# Editing a minibinder against a bacterial TerB family tellurite resistance protein

Target sequence: MKTGIANKKIEKIIALVEKEGVLAESLVQELTELRELALKEEDPLLAKVTRLSFEYLTENEAYDVQALWEEDEEGGEFPLEIDDKENLLNLLNLMLKSDHKINREEIKDYRTALKEELY

Starting binder sequence: QITEDDLTELPTFEQVEQLLATMSPQALRRVAARKLGKKAVYRVHRYQREIRKAGGDPAALARLRRRFAAR

The two are predicted to dock like this:
Amino acid sequence: MKTGIANKKIEKIIALVEKEGVLAESLVQELTELRELALKEEDPLLAKVTRLSFEYLTENEAYDVQALWEEDEEGGEFPLEIDDKENLLNLLNLMLKSDHKINREEIKDYRTALKEELY
Amino acid sequence: QITEDDLTELPTFEQVEQLLATMSPQALRRVAARKLGKKAVYRVHRYQREIRKAGGDPAALARLRRRFAAR
């Protein structure tokens, strides 16, 4: 993200998930606070993805959303296998550099997958 | 009864439920990707999650079948 405060929050959440996984008791609240920082940065993509993520965690007690894909030799896209902890950590790491062009596109892939699997 | 060859349109909840008797969840998502694309994978994954939440409870599964029957 753009502010040092927001990136320090992301690093705190990364440490929480690394230590306690996706069922960490404070995780939903920490992501709620991260969304407030995204709103302050006027970043609707990050505000949406953080909201959908804590909604997904609340409803499913999991973070197995299918946001990541691999491409076969013929250009077909297939589900990438990833555990819940690494899936959420991947999103959080993308958010540390959320203005990077490639990272921003991958964050949009999380938004798409979260919307499709929740609604 | 049904096989992966019967997946020619976006899968229904009942089709996913029946295929899970003979396929792993991962294999079913890969077949859905190959035959139908990403939209089908999202649909299958959502239904698999609802089935998992039901925990084998016949009443919960019956409610899910009715909930998704108009899809």

All structures and outcomes here were predicted by computation, and none was confirmed by experiment.

## Round 1: methionine in place of Arg30

The binder's Arg30, in helix 2, formed a salt bridge with the target's Glu70 and rested on its Phe78. Methionine here was probably a neutral change for predicted binding, so the starting design remained the template, the best design so far and the base for further edits.

Met30 lay against the target's Phe78 and Pro79. Either the salt bridge mattered little or the added nonpolar contact made up for it.

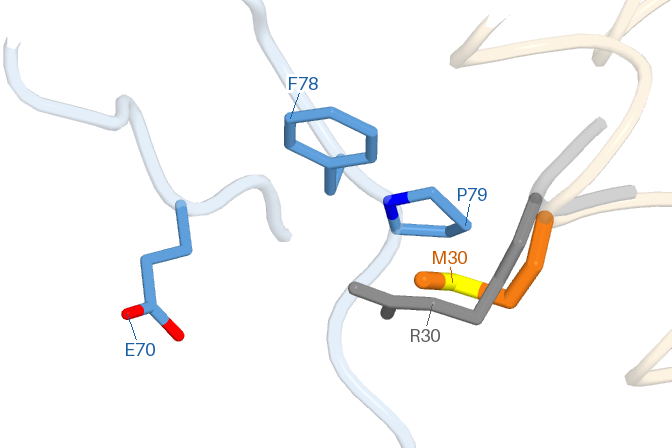
Methionine (orange) in place of the binder's Arg30 (gray), with the target's Glu70, Phe78 and Pro79 in blue. Only one of the repeated predictions is pictured each time, with dashes for its possible hydrogen bonds; some don't hold up in repeat predictions, and the text doesn't count them.

## Round 2: tyrosine in place of Lys38

In binder helix 3, Lys38 leaned on the target's Trp69 and paired with its Glu77. With tyrosine in place, the binder was expected to bind worse, and the edit was dropped.

No reliable arrangement of the complex emerged. Tyrosine is uncharged, so losing the salt bridge was a likely cause.

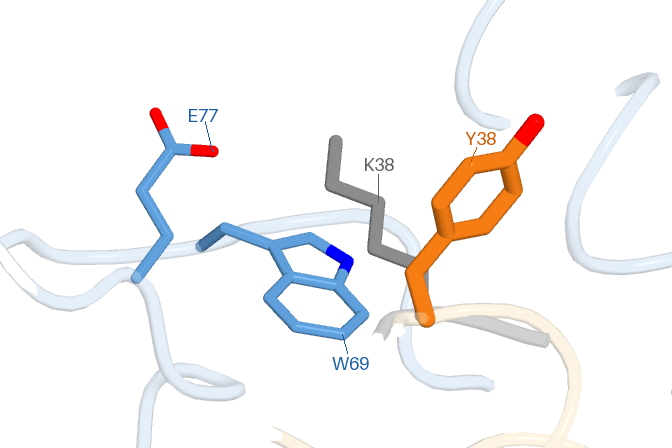
Tyrosine in place of Lys38, with the target's Trp69 and Glu77.

## Round 3: arginine in place of Lys38

The same lysine, beside the target's Trp69 and Glu77, next became arginine. For this variant, the interface was predicted to bind better, and it became the template.

Arg38 kept these contacts and added a salt bridge to the target's Asp109. Its broad, positively charged guanidinium group probably spanned the acidic side chains better than lysine's compact amine. The binder's Arg30 and Tyr42 also gained contacts with the target's Pro79 and Thr112, respectively.

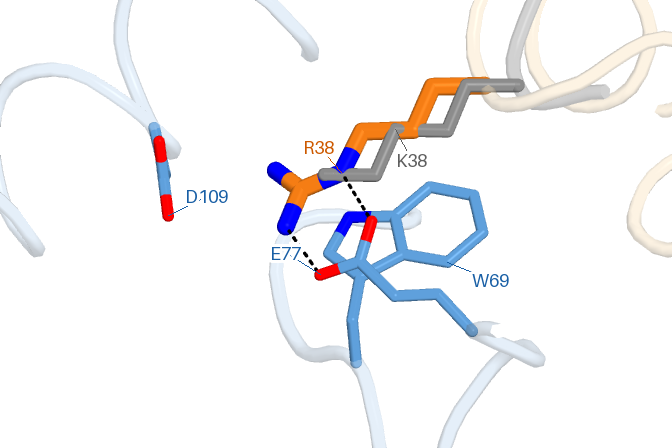
Arginine in place of Lys38, with the target's Trp69, Glu77 and Asp109.

## Round 4: leucine in place of Tyr42, methionine in place of Arg46, lysine in place of Arg52

Along binder helix 3, Tyr42 touched the target's Trp69, Thr112, Ala113 and Glu116. Arg46 lay against the target's Glu117 and Tyr119, hydrogen bonding to the latter's backbone, and Arg52 paired with its Asp64. In the triple mutant, predicted binding was diminished, and the template stood.

Leu42 still packed against much the same patch, but Met46 touched only Glu117 and Lys52 had no lasting partner. The lost polar contacts may have outweighed new ones from the binder's Arg43 and Arg71 to the target's Glu116 and Tyr119, though no single edit could be blamed.

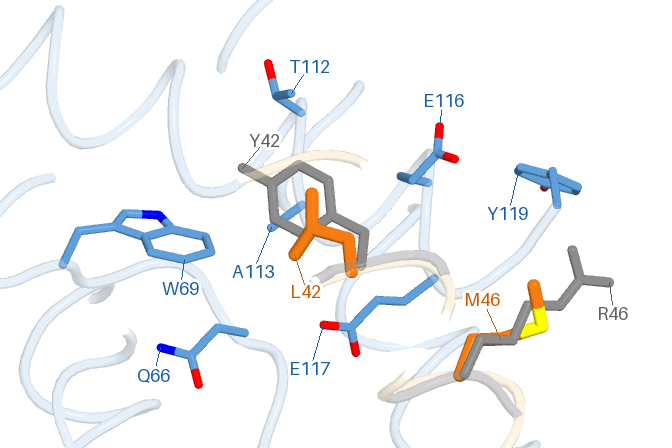
Leucine in place of Tyr42 and methionine in place of Arg46, with target residues including Trp69, Glu116, Glu117 and Tyr119.

## Round 5: methionine in place of Arg38

The binder's Arg38 rested on the target's Trp69 and bridged its Glu77 and Asp109. Methionine was modeled here, and it appeared to impair binding severely, so arginine stayed.

The binder could not be placed with confidence. Methionine is long and flexible but neutral, which suggested, as tyrosine had, that this position needed a positive charge.

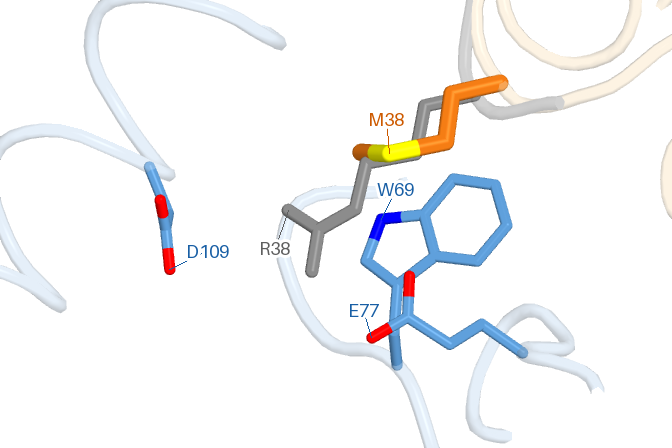
Methionine in place of Arg38, with the target's Trp69, Glu77 and Asp109.

## Round 6: glutamate in place of Tyr42, lysine in place of Arg46, isoleucine in place of Arg49

The binder's Tyr42 sat by the target's Trp69 and Glu116, and Arg46 by its Glu117 and Tyr119. The binder's Arg49 touched the target's Tyr56 and Asn60, hydrogen bonded to Tyr56, and formed salt bridges with Asp64 and Glu117. By prediction, the three edits probably made a far worse binder, and none was kept.

The complex was too uncertain to inspect. Glutamate may have been repelled by this acidic surface, but its effect was not isolated.

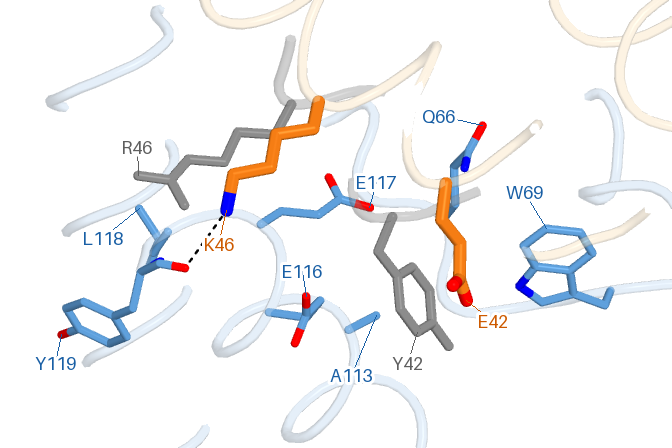
Glutamate in place of Tyr42 and lysine in place of Arg46, with target residues including Trp69, Glu116, Glu117 and Tyr119.

## Round 7: proline in place of Leu10, alanine in place of Val44, glycine in place of Ala70

Leu10 and Ala70 lay in binder loops and Val44 in helix 3, all without consistent target contact. With these edits in place, the modeled binder plausibly bound about the same, and the template was retained.

The new residues also stayed off the target, which may explain the indifference, although the binder's Arg49 gained a hydrogen bond to the target's Asn60.

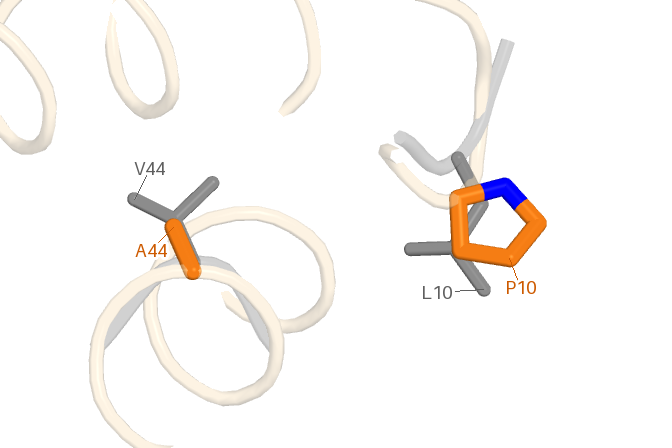
Proline in place of Leu10 and alanine in place of Val44, with no target residue near enough to show.

## Round 8: phenylalanine in place of Arg49

The binder's Arg49 lay along the target's Tyr56 and Asn60 while pairing with its Asp64 and Glu117. For the phenylalanine variant, the interface was predicted to bind far worse, and the edit was discarded.

There was no dependable structure to explain why. The salt bridges were necessarily gone, but a wide, rigid ring may also have fitted poorly where a flexible chain had been.

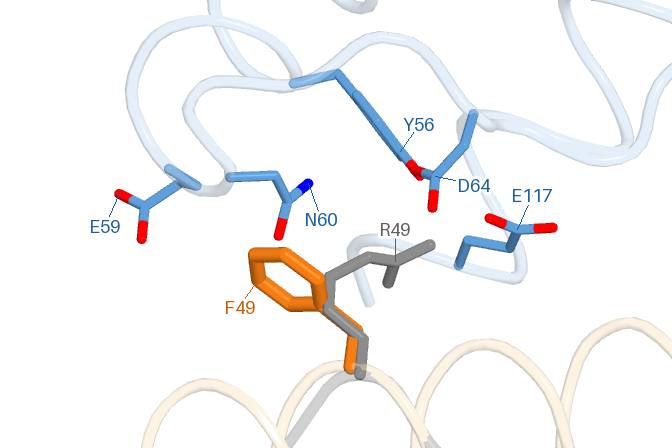
Phenylalanine in place of Arg49, with the target's Tyr56, Glu59, Asn60, Asp64 and Glu117.

## Round 9: tyrosine in place of Arg30

In the template, the binder's Arg30 touched the target's Phe78 and Pro79. In the tyrosine mutant, predicted binding was roughly preserved, and the template did not change.

Tyr30 contacted only Phe78. That target ring seemed to accept an aromatic neighbor about as readily as arginine or methionine.

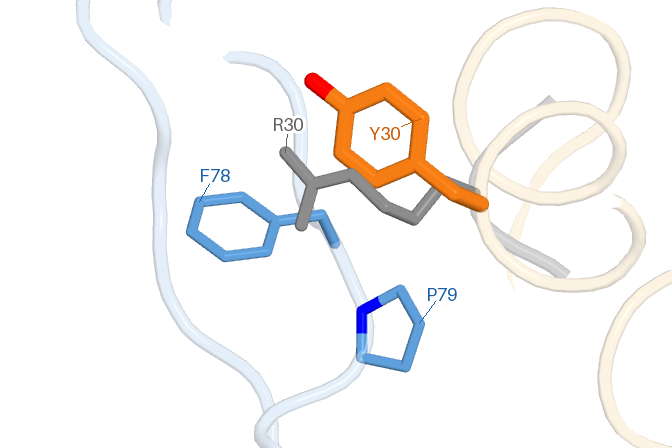
Tyrosine in place of Arg30, with the target's Phe78 and Pro79.

## Round 10: arginine in place of both Tyr42 and His45

The binder's Tyr42 covered the target patch around Trp69 and Ala113. One helical turn along, His45 touched the target's Asp64, Val65 and Glu117, hydrogen bonding to the last. When modeled, the two arginines appeared to impair binding greatly, and neither was adopted.

The binder's position was left unresolved. Extra positive charge was apparently not enough on this acidic surface, perhaps because one or both sites depended on shape.

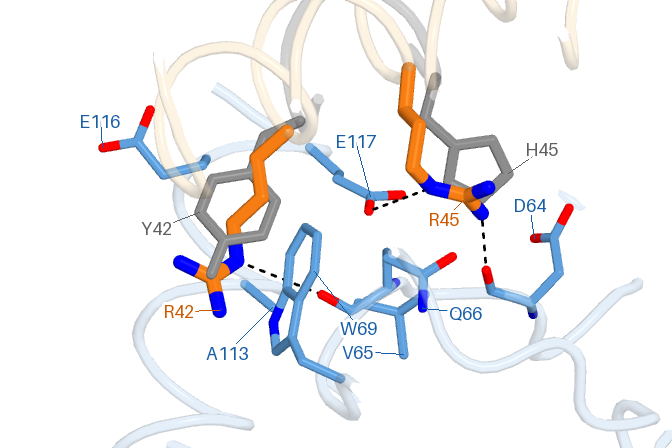
Arginine in place of Tyr42 and His45, with target residues including Asp64, Trp69, Glu116 and Glu117.

## Round 11: tryptophan in place of Arg30

The binder's Arg30, against the target's Phe78 and Pro79, gave way to the largest aromatic side chain. This was probably neutral for predicted binding, and arginine remained.

Trp30 rested on Phe78, as every residue tried here had. The position seemed roomy, with little to gain from added bulk.

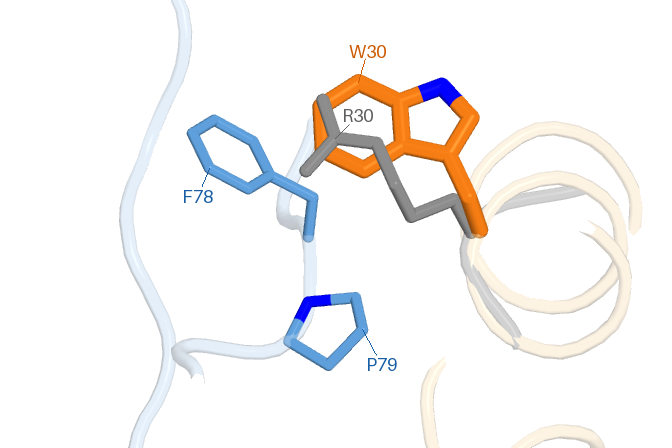
Tryptophan in place of Arg30, with the target's Phe78 and Pro79.

## Round 12: phenylalanine in place of Arg30, valine in place of Tyr42, methionine in place of Arg49

These binder residues met the target around Phe78, Trp69 and Tyr56, respectively. With all three edits in place, the binder was expected to bind far worse, and the template held.

No trustworthy contacts could be read. Given the tolerance of position 30, suspicion fell on the other two edits. Valine, for instance, is much shorter than tyrosine and is a poor helix former.

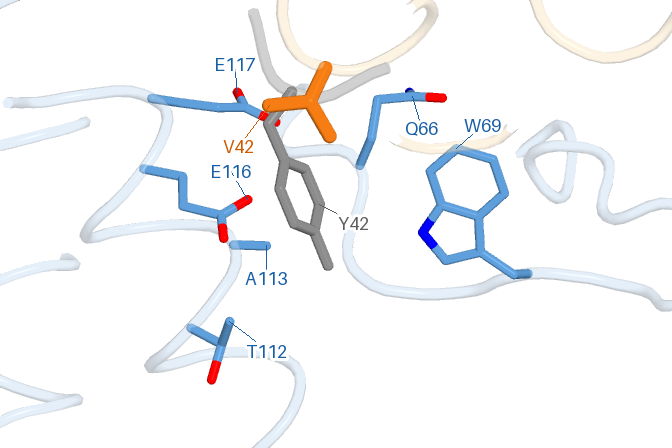
Valine in place of Tyr42, with target residues including Trp69, Thr112, Ala113 and Glu116.

## Round 13: leucine in place of Arg49

The binder's Arg49 still combined packing on the target's Tyr56 and Asn60 with polar bonds to its Tyr56, Asp64 and Glu117. For the leucine variant, the interface was predicted to bind better, and it became the template.

Leu49 kept only the packing. Elsewhere, the binder's Gln26 and Val41 gained contacts with the target's Glu81 and Gln66, respectively, while the binder's Lys53 lost a hydrogen bond to the target's Glu59 backbone. The salt bridges thus seemed dispensable, pointing to shape as phenylalanine's problem. Compact, helix-friendly leucine may have fitted without the cost of stripping water from a charge.

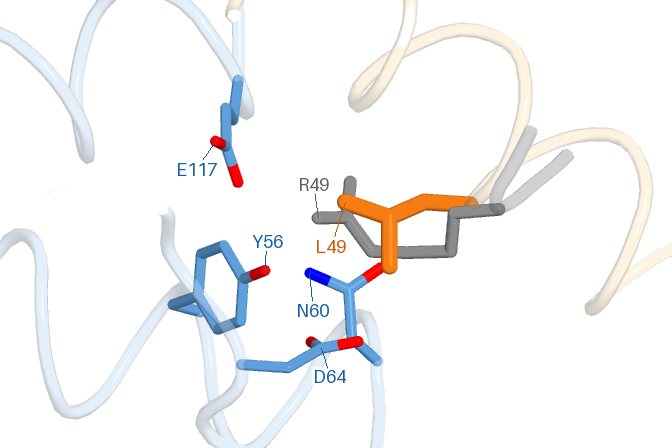
Leucine in place of Arg49, with the target's Tyr56, Asn60, Asp64 and Glu117.

## Round 14: isoleucine in place of Val41

Val41, in binder helix 3, nestled against the target's Gln66 and Trp69. In the isoleucine mutant, predicted binding was sharply diminished, so valine stayed.

No convincing complex was obtained. Isoleucine is just one carbon larger, which suggested a tight space with no room to spare.

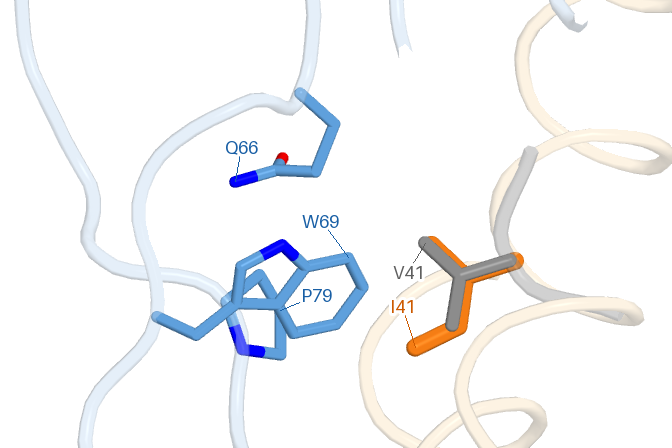
Isoleucine in place of Val41, with the target's Gln66, Trp69 and Pro79.

## Round 15: leucine in place of Ile2, aspartate in place of Ala27

Neither Ile2, in a binder loop, nor Ala27, in helix 2, touched the target consistently. Modeled together, the edits appeared to enhance binding, and both entered the template.

Leu2 and Asp27 made no lasting target contact either, so the contacts did not explain the gain.

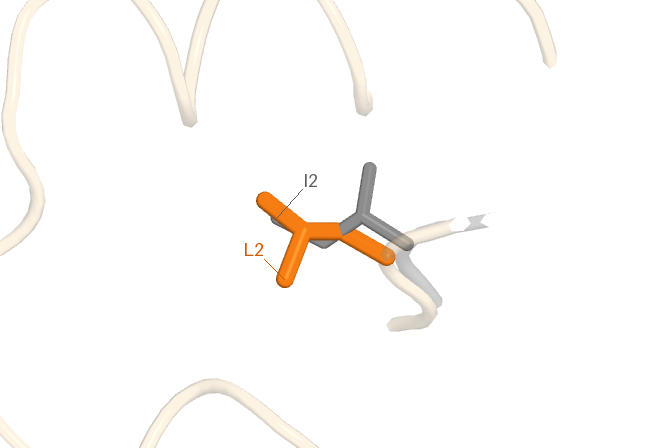
Leucine in place of Ile2, with no target residue close enough to draw.

## Round 16: proline in place of Leu10, arginine in place of Ala21, histidine in place of Arg46

The binder's Leu10, in a loop, and Ala21, in helix 1, had no regular target partners. Its Arg46 touched the target's Glu117 and Tyr119 and hydrogen bonded to the Tyr119 backbone. By prediction, this was probably a better binder, and all three edits were carried forward.

His46 kept the packing without the hydrogen bond, while Pro10 and Arg21 stayed off the target. The binder's Glu50 also no longer sat close to the target's Glu59. Relief of that like-charge repulsion may have helped, but no edit could be credited individually.

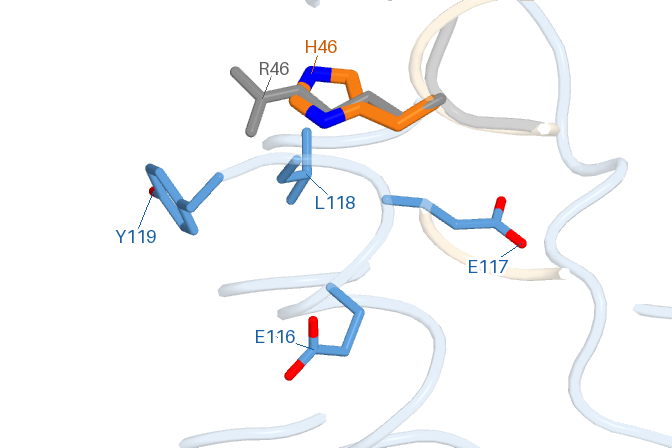
Histidine in place of Arg46, with the target's Glu116, Glu117, Leu118 and Tyr119.

## Round 17: tyrosine in place of His45

The binder's His45 lay against the target's Asp64 and Glu117 and hydrogen bonded to Glu117. With tyrosine in place, the binder was expected to bind far worse, and histidine was retained.

The prediction settled on no clear arrangement. The longer tyrosine may have crowded the site and misplaced the hydrogen bond, as arginine might have in round 10.

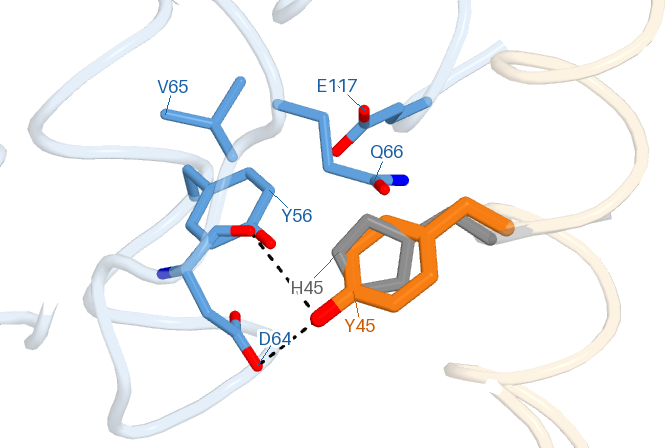
Tyrosine in place of His45, with the target's Tyr56, Asp64, Val65, Gln66 and Glu117.

## The final design and what the target favored

The best design was the template from round 16, which had a confidently modeled interface and was predicted to bind far better than the start. Its new residues were Leu2, Pro10, Arg21, Asp27, Arg38, His46 and Leu49.

Final binder sequence: QLTEDDLTEPPTFEQVEQLLRTMSPQDLRRVAARKLGRKAVYRVHHYQLEIRKAGGDPAALARLRRRFAAR

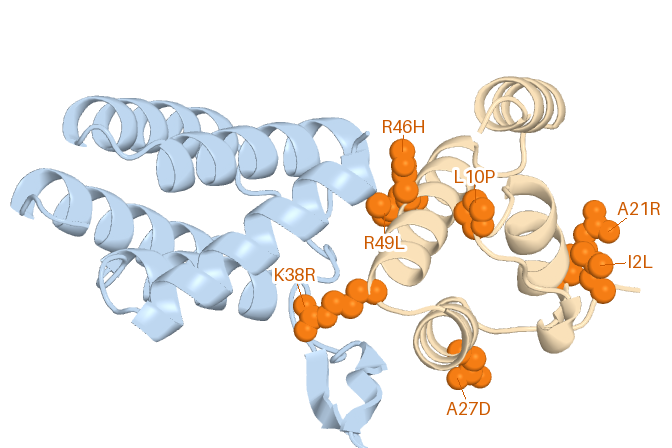
The final complex, with the target in pale blue, the binder in pale orange and side chains changed from the start as orange spheres.

The predictions favored an interface carried by binder helix 3. Position 38 called for a positive charge, best supplied by arginine reaching the target's Glu77 and Asp109. Small Val41 and aromatic Tyr42 packed on the target's Trp69, although Tyr42 was never edited alone. The binder's His45 hydrogen bonded to the target's Glu117, and position 49 preferred compact, nonpolar leucine against the target's Tyr56 and Asn60.

Around this core, the binder's His46 packed on the target's Glu117 and Tyr119, while the binder's basic Arg52 and Lys53 paired with the target's Asp64 and Glu59. Binder position 30 accepted long or aromatic side chains against the target's Phe78.

The predictions disfavored neutral residues at binder position 38, added bulk at 41 or 45, phenylalanine at 49, and every combination that removed Tyr42. Even on this acidic target, they favored positive charge only at particular sites, with close fit apparently counting for more at the others.